The target is mitochondrial succinate dehydrogenase assembly factor 3 from Saccharomyces cerevisiae.

Target sequence: ATHNSQLLLPPLVLYRRILRQHKLLPGPQREMGDQYVRNEFKLHKDIDNPLHIVGFLASWQDYLHMISNGKWKDATLSSETLEKLSPEQTVQLYELMKETQKLHQDNEIESSKDVKRNNKD

Starting minibinder sequence: MSLKEKVEEIKRHLFKFALVILENHLKFSGEGGPERPRDLREFLEKVLKVVKSLREMLEGGQDEELSKAVKEAYAVLEQ

Folding the sequences together gives this model.
């Protein structure tokens, strides 16, 4: 239990801080984030496993850090998380990535309107 | 910023936020706690639905409704 105890906030303090930071997110993210965090903390309120509770709180403190400084705008998935995706989650994520267009692909629409693609390919 | 550029930024930000949620959700799922307390399928479906709706409004020329949706997505700190 002490291996992961860096600086642990009490669960209710952490929860309130997350909700407070969610108020600074754009509307869709706030709405989805509020629903997610509320549900997760509700599900964990009766968990007695100390190792899991410490990991849960540490993970959510990392989450709080990511949303508090705009760092979420540069987020990536870790290799470990990529390996945990189910096939269905991978398809959903791939579809989402396609809908958002990769940032490197053609993100300079205004400056790329030269004769770039108007040939008959 | 043009409306199209704002839509693309909103879509990118929704994608990145989804990555944050996935990372947080999967990092400790499975050891000593509730068994995957929630399938994120519903969350990812909701995100995808929002992203597609923005694209469809942009492609359909619904600029007034899209502008309203963009403003709601960029809710200012007014409260």
């Amino acid at each position: 239990a002490t291996h992961n105890s860096q600086l642990l906030l009490p669960p209710l303090v952490l929860y309130r801080r997350i909700l407070r930071q969610h108020k600074l997110l754009p509307g869709p993210q706030r709405e989805m984030g509020d629903q997610y965090v509320r549900n997760e903390f509700k599900l964990h309120k009766d968990i007695d496993n100390p190792l899991h509770i410490v990991g849960f709180l540490a993970s959510w403190q990392d989450y709080l850090h990511m949303i508090s400084n705009g760092k979420w705008k540069d987020a990536t998935l870790s290799s470990e998380t990529l390996e945990k995706l189910s096939p269905e989650q991978t398809v959903q994520l791939y579809e989402l990535m396609k809908e958002t267009q990769k940032l490197h692909q053609d993100n300079e629409i205004e400056s790329s309107k030269d004769v770039k693609r108007n040939n008959k390919d | 910023m043009s409306l199209k550029e704002k839509v693309e930024e909103i879509k990118r930000h929704l994608f990145k936020f989804a990555l944050v949620i996935l990372e947080n959700h999967l990092k400790f799922s499975g050891e000593g706690g509730p068994e995957r307390p929630r399938d994120l399928r519903e969350f990812l479906e909701k995100v995808l639905k929002v992203v597609k709706s923005l694209r469809e409004m942009l492609e359909g020329g619904q600029d007034e409704e899209l502008s309203k949706a963009v403003k709601e997505a960029y809710a200012v700190l007014e409260q």

All structures and binding outcomes here are computed predictions, and none has been checked by experiment.

Q: The starting design is the first parent. What do the loop substitutions F28I and P34E do to it?

A: Predicted affinity stays about the same, so the parent is kept. Binder position 28 trades target G55 and S59 for E40, F56 and W60, while E34 gives up the proline's packing against target H44 and I47. Gains and losses may cancel.

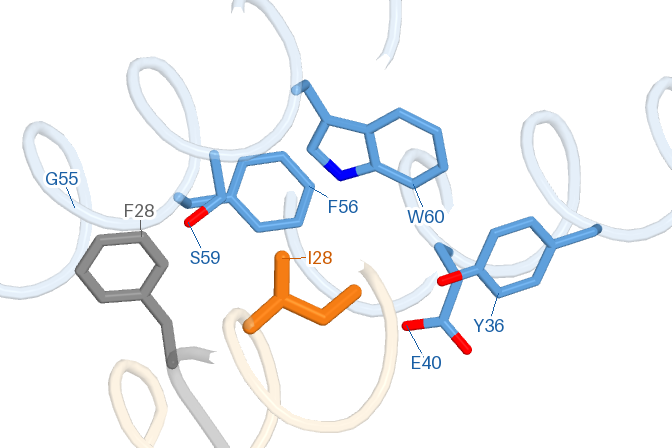
F28I near target G55, F56, S59 and W60, with the old side chain gray, the new one orange and target residues blue. Only one of the repeated predictions is pictured each time, with dashes for its possible hydrogen bonds; the text goes by what most predictions agree on, which may be fewer bonds.

Q: How does a variant with K16R in helix 1 and D39V in helix 2 fare?

A: Predicted affinity increases, and this variant becomes the parent. R16 keeps the lysine's contact with target K73 and its hydrogen bond to the A75 backbone, but loses W72. Where D39 has no stable partner, V39 rests against target Y36 and N39. Added nonpolar packing is a plausible reason, though neither substitution is tested alone.

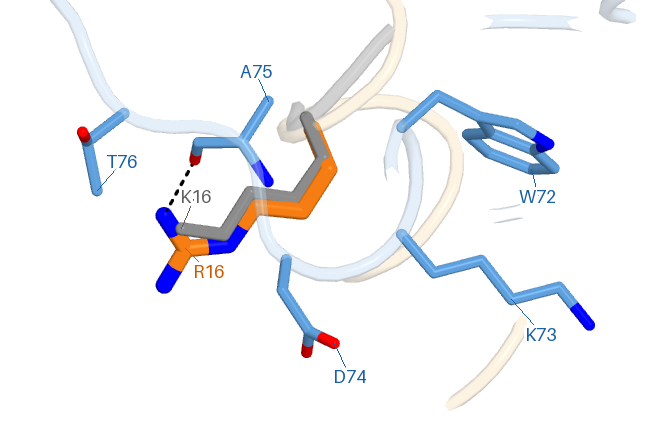
K16R beside target W72, K73 and A75.

Q: What happens when F28I is paired with R12E in helix 1?

A: There is little change in predicted affinity, and the parent stays. Binder position 12 only grazes target T100 with either charge. I28 keeps target H44 and F56 and exchanges H52 and G55 for S59 and W60, suggesting that this patch accepts different hydrophobic shapes.

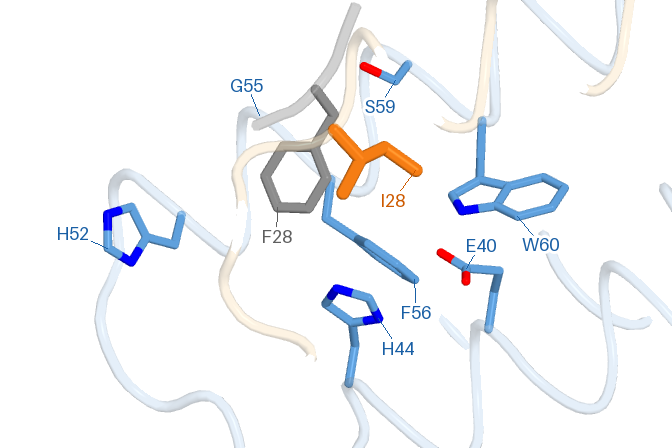
F28I among target H44, F56, S59 and W60.

Q: What follows from F43Q and R55Q, both in helix 2?

A: Predicted affinity decreases, so the pair is dropped. The F43 ring lies against target M32 and Y36, whereas Q43 retains only M32, adding a hydrogen bond to its backbone. Q55 replaces a salt bridge to target E99 with a hydrogen bond to H104. Losing the aromatic packing, the charge pair or both could explain the result.

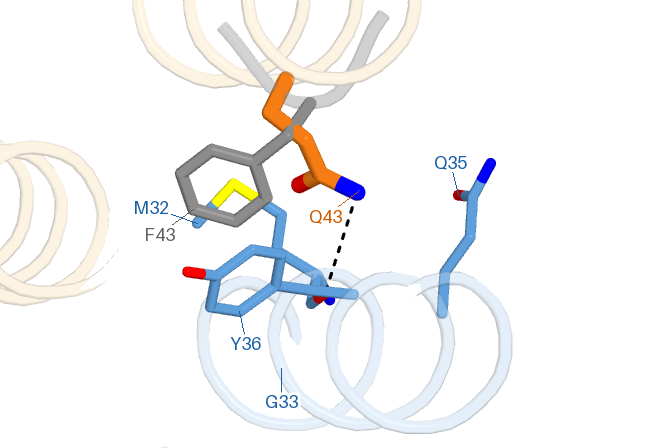
F43Q next to target M32 and Y36.

Q: How does helix 1 respond to V20Y and H25L?

A: Predicted affinity decreases sharply, and the parent is retained. V20 fits against target Y63, M66 and W72; the much larger tyrosine also reaches I67 and A75. L25 still touches target Y36 but cannot make the histidine's hydrogen bond to it. Crowding at binder position 20 may outweigh the extra contacts, although the two effects are not separated.

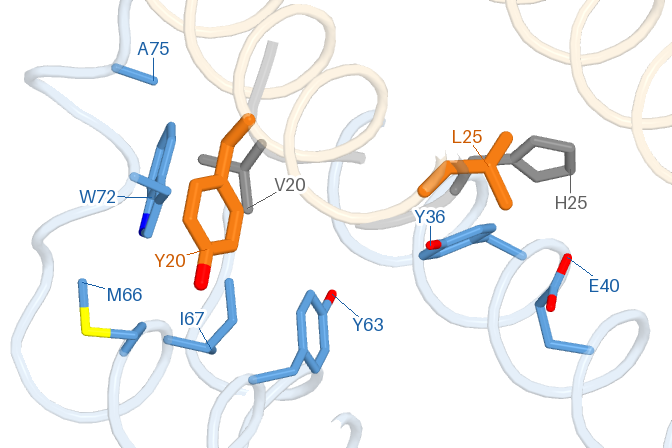
V20Y and H25L with target Y36, Y63, M66 and W72.

Q: What if F28I comes with N24L in helix 1?

A: Predicted affinity is essentially unchanged, and neither is adopted. L24 loses the asparagine's hydrogen bond to target S59 but packs against S59, W60 and Y63, with I28 alongside on F56, S59 and W60. In such aromatic surroundings, nonpolar contact may compensate for the bond.

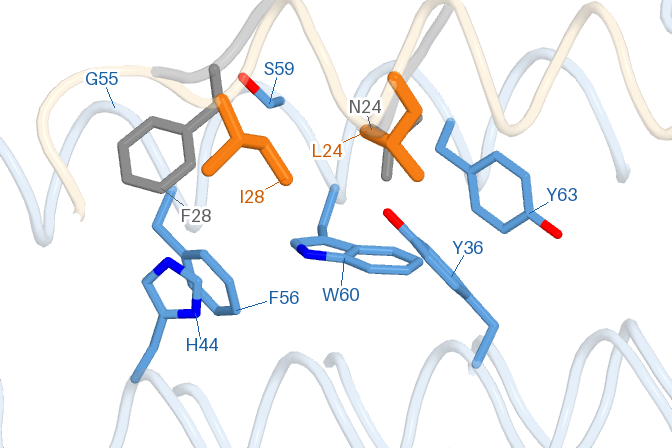
N24L and F28I near target F56, S59, W60 and Y63.

Q: What is the effect of R16E together with V76Y in helix 3?

A: Predicted affinity probably decreases, so the parent stands. E16 loses the hydrogen bond to the target's A75 backbone and puts a negative charge near D74. Y76 packs against target L25, P26 and G27, a stretch the valine hardly reaches. Repulsion may cost more than that packing returns, but the tyrosine's bulk could also be unfavorable.

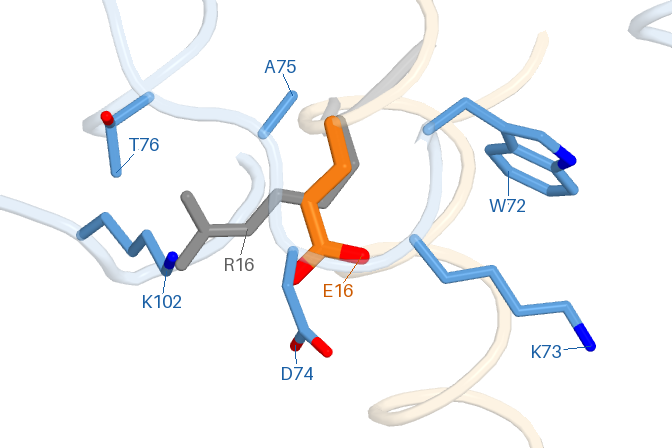
R16E beside target K73, D74 and A75.

Q: Do E23Q in helix 1 and L44M in helix 2 make a difference?

A: Predicted affinity holds roughly steady, and the parent remains. Q23 preserves the glutamate's hydrogen bonds to target S78 and T81, which apparently need no negative charge. M44 meets target Q92 just as the leucine does.

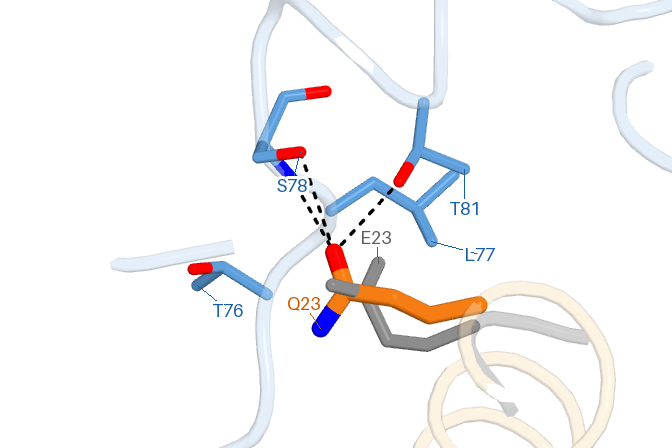
E23Q with target S78 and T81.

Q: What comes of combining R12E with A73Y in helix 3?

A: The pair increases predicted affinity and is carried forward. Binder position 12 remains at the fringe of the interface. A73 touches target P28 and shares a backbone hydrogen bond with G27; Y73 instead spans P26 and P28 and hydrogen-bonds to Q29. Aromatic rings pack well against prolines, which may explain the gain, though A73Y is never tested alone.

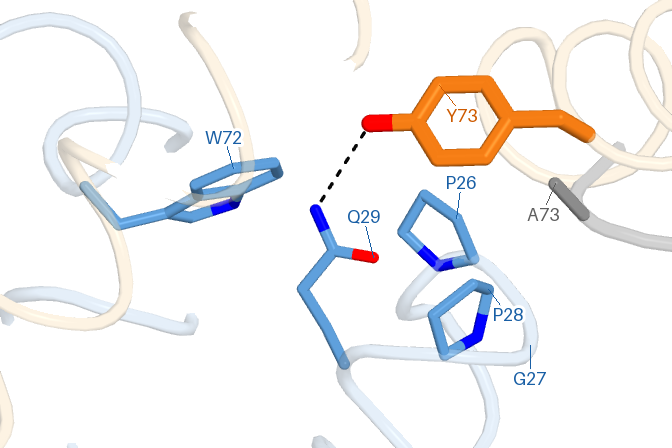
A73Y near target P26, P28 and Q29.

Q: How do L26Q in helix 1 and F28L in the following loop compare with this parent?

A: Predicted affinity is similar, so neither is kept. Q26 retains target T81 and L85, swapping a backbone hydrogen bond to K84 for a side-chain bond to Q89. L28 keeps target F56 and shifts from G55 to W60. Both positions seem tolerant.

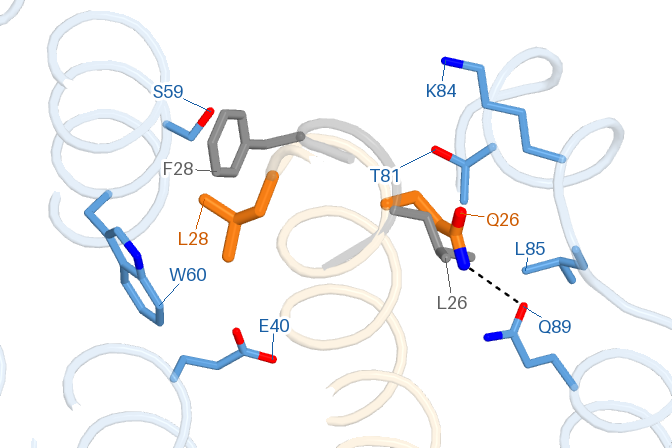
L26Q and F28L with target W60, T81, L85 and Q89.

Q: What about K46S in helix 2 with V76L?

A: The variant is about level in predicted affinity and is set aside. S46 still touches target M32 but lacks the lysine's hydrogen bond to Q35, suggesting that this bond is dispensable. L76 contacts target P26, as the valine does.

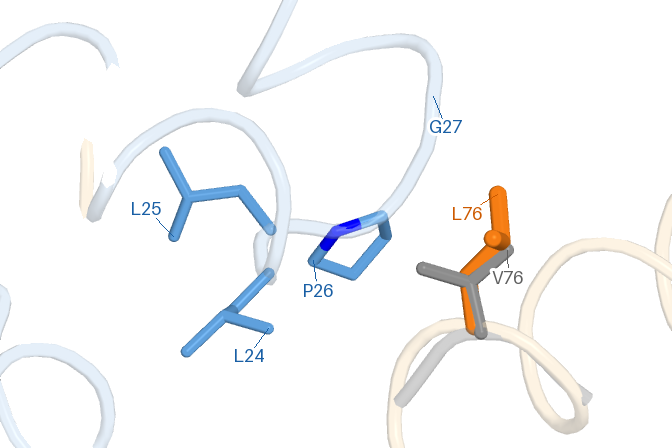
V76L beside target L24, L25 and P26.

Q: What results from K11H in helix 1 and Q79W at the C-terminus?

A: Predicted affinity hardly moves, leaving the parent in place. H11 loses a hydrogen bond to the target's E99 backbone, keeps T100 and adds L103, perhaps an even trade. The binder's W79 finds no lasting partner despite its size.

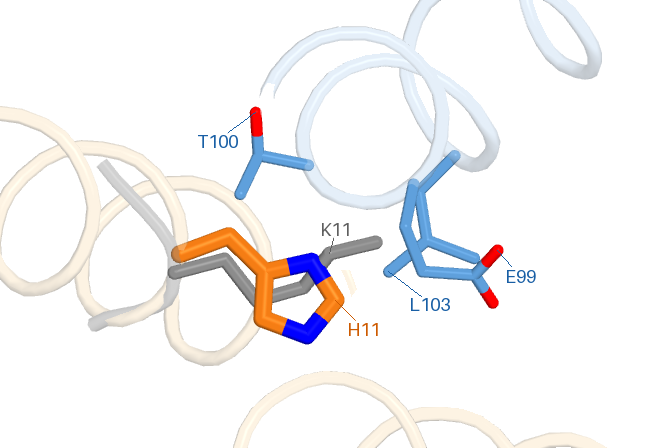
K11H near target E99, T100 and L103.

Q: How does the parent respond to E23K and V76A?

A: Its predicted affinity is about the same, and the substitutions are not retained. K23 loses the hydrogen bonds to target S78 and T81, and A76 only brushes target P26 and its neighbors. The contacts do not explain why these losses cost so little.

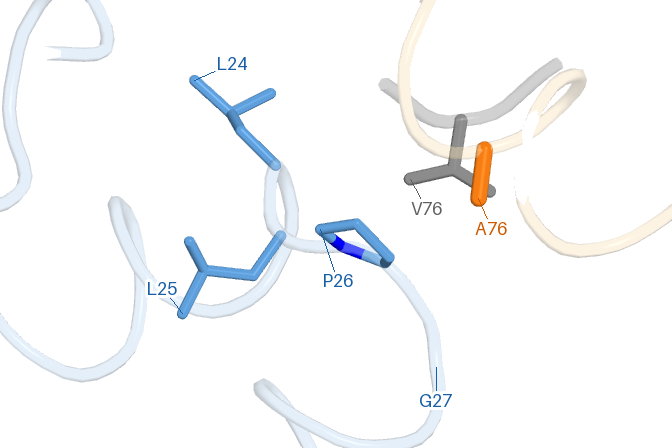
V76A with target L24, L25, P26 and G27.

Q: Where do F15S and H25Y, both in helix 1, leave the design?

A: Predicted affinity shows no clear shift, so the parent continues. F15 lies against target L96, M97, T100 and Q101; serine keeps L96 and T100 and hydrogen-bonds to the latter. Y25 loses the hydrogen bond to target Y36 and scarcely meets it. The serine's bond may compensate in part, but the contacts leave this tolerance largely unexplained.

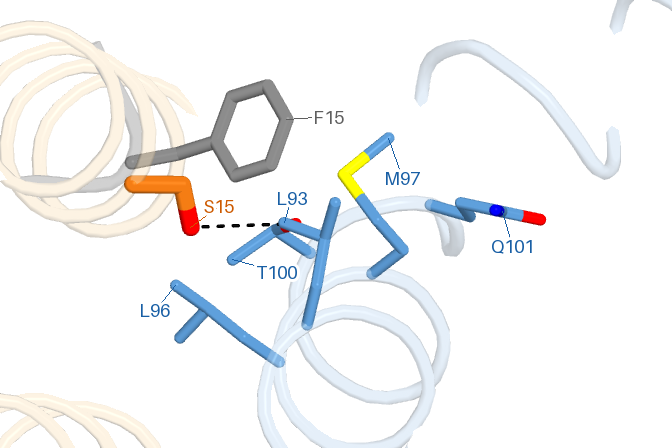
F15S among target L96, M97, T100 and Q101.

Q: What happens with K52Q in helix 2 and V76F?

A: Predicted affinity decreases slightly, and the variant is dropped. Q52 still touches target E99 but has no positive charge to complement it. F76 extends beyond target P26 to L24 and L25. Weaker charge attraction or an awkwardly large ring could be responsible; the latter would also fit the V76Y variant.

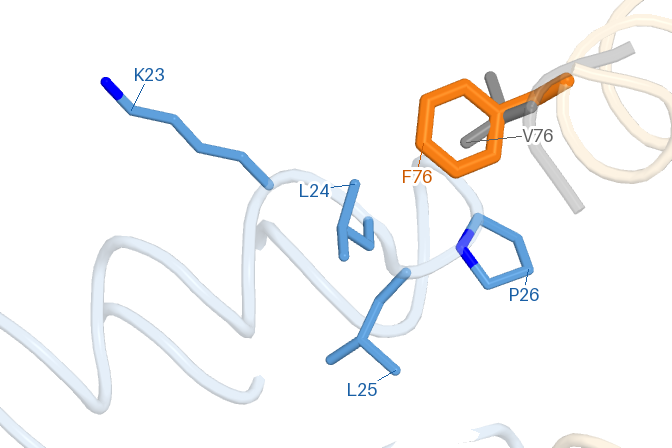
V76F next to target L24, L25 and P26.

Q: What do V51I in helix 2 and A69F in helix 3 do together?

A: They increase predicted affinity slightly, and both are kept. I51 meets target E99 and T100, as the valine does, while F69 reaches target P28 from a position that otherwise has no stable contact. Either may help by burying a little more nonpolar surface.

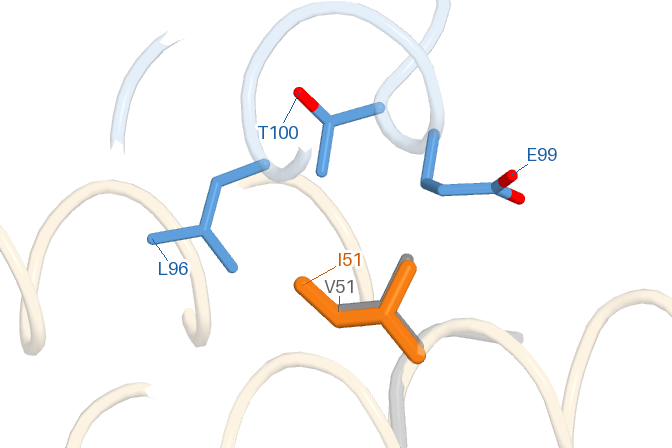
V51I beside target L96, E99 and T100.

The best design overall carries R12E, K16R, D39V, V51I, A69F and A73Y, with a confidently modelled interface and a large increase in predicted affinity over the start.

Final sequence: MSLKEKVEEIKEHLFRFALVILENHLKFSGEGGPERPRVLREFLEKVLKVIKSLREMLEGGQDEELSKFVKEYYAVLEQ

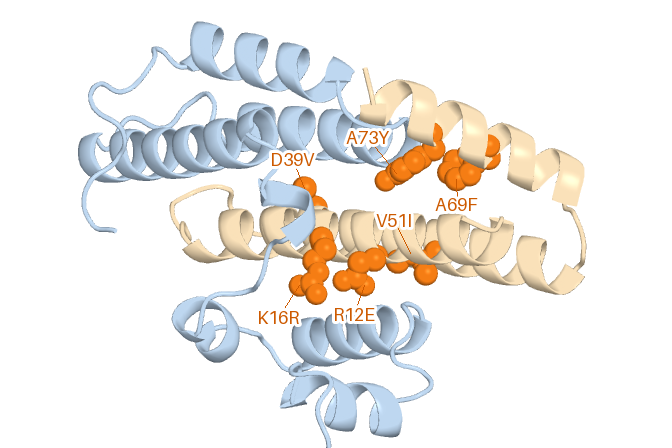
The final complex, with the target pale blue, the binder pale orange and side chains that differ from the start as orange spheres.

The predictions favor broad hydrophobic packing edged by polar contacts. In binder helix 1, F17, a compact V20 and I21 cover a surface that includes target Y36, Y63, M66 and W72, while R16 bonds to the target's A75 backbone. In helix 2, the favored residues are nonpolar V39 and aromatic F43 against target Y36, aliphatic side chains at 47, 48 and 51 along target L96 to T100, and positive R55 opposite target E99. In helix 3, they are aromatic rings at 69 and 73 around target P26 and P28. Binder positions 12, 23, 24, 26 and 46 appear more forgiving, and 28 accepts several hydrophobic shapes.

Because the substitutions come in pairs, the cautions are inferences. The predictions argue against an acid at binder position 16, bulky rings at 20 or 76, and glutamines in place of both F43 and R55.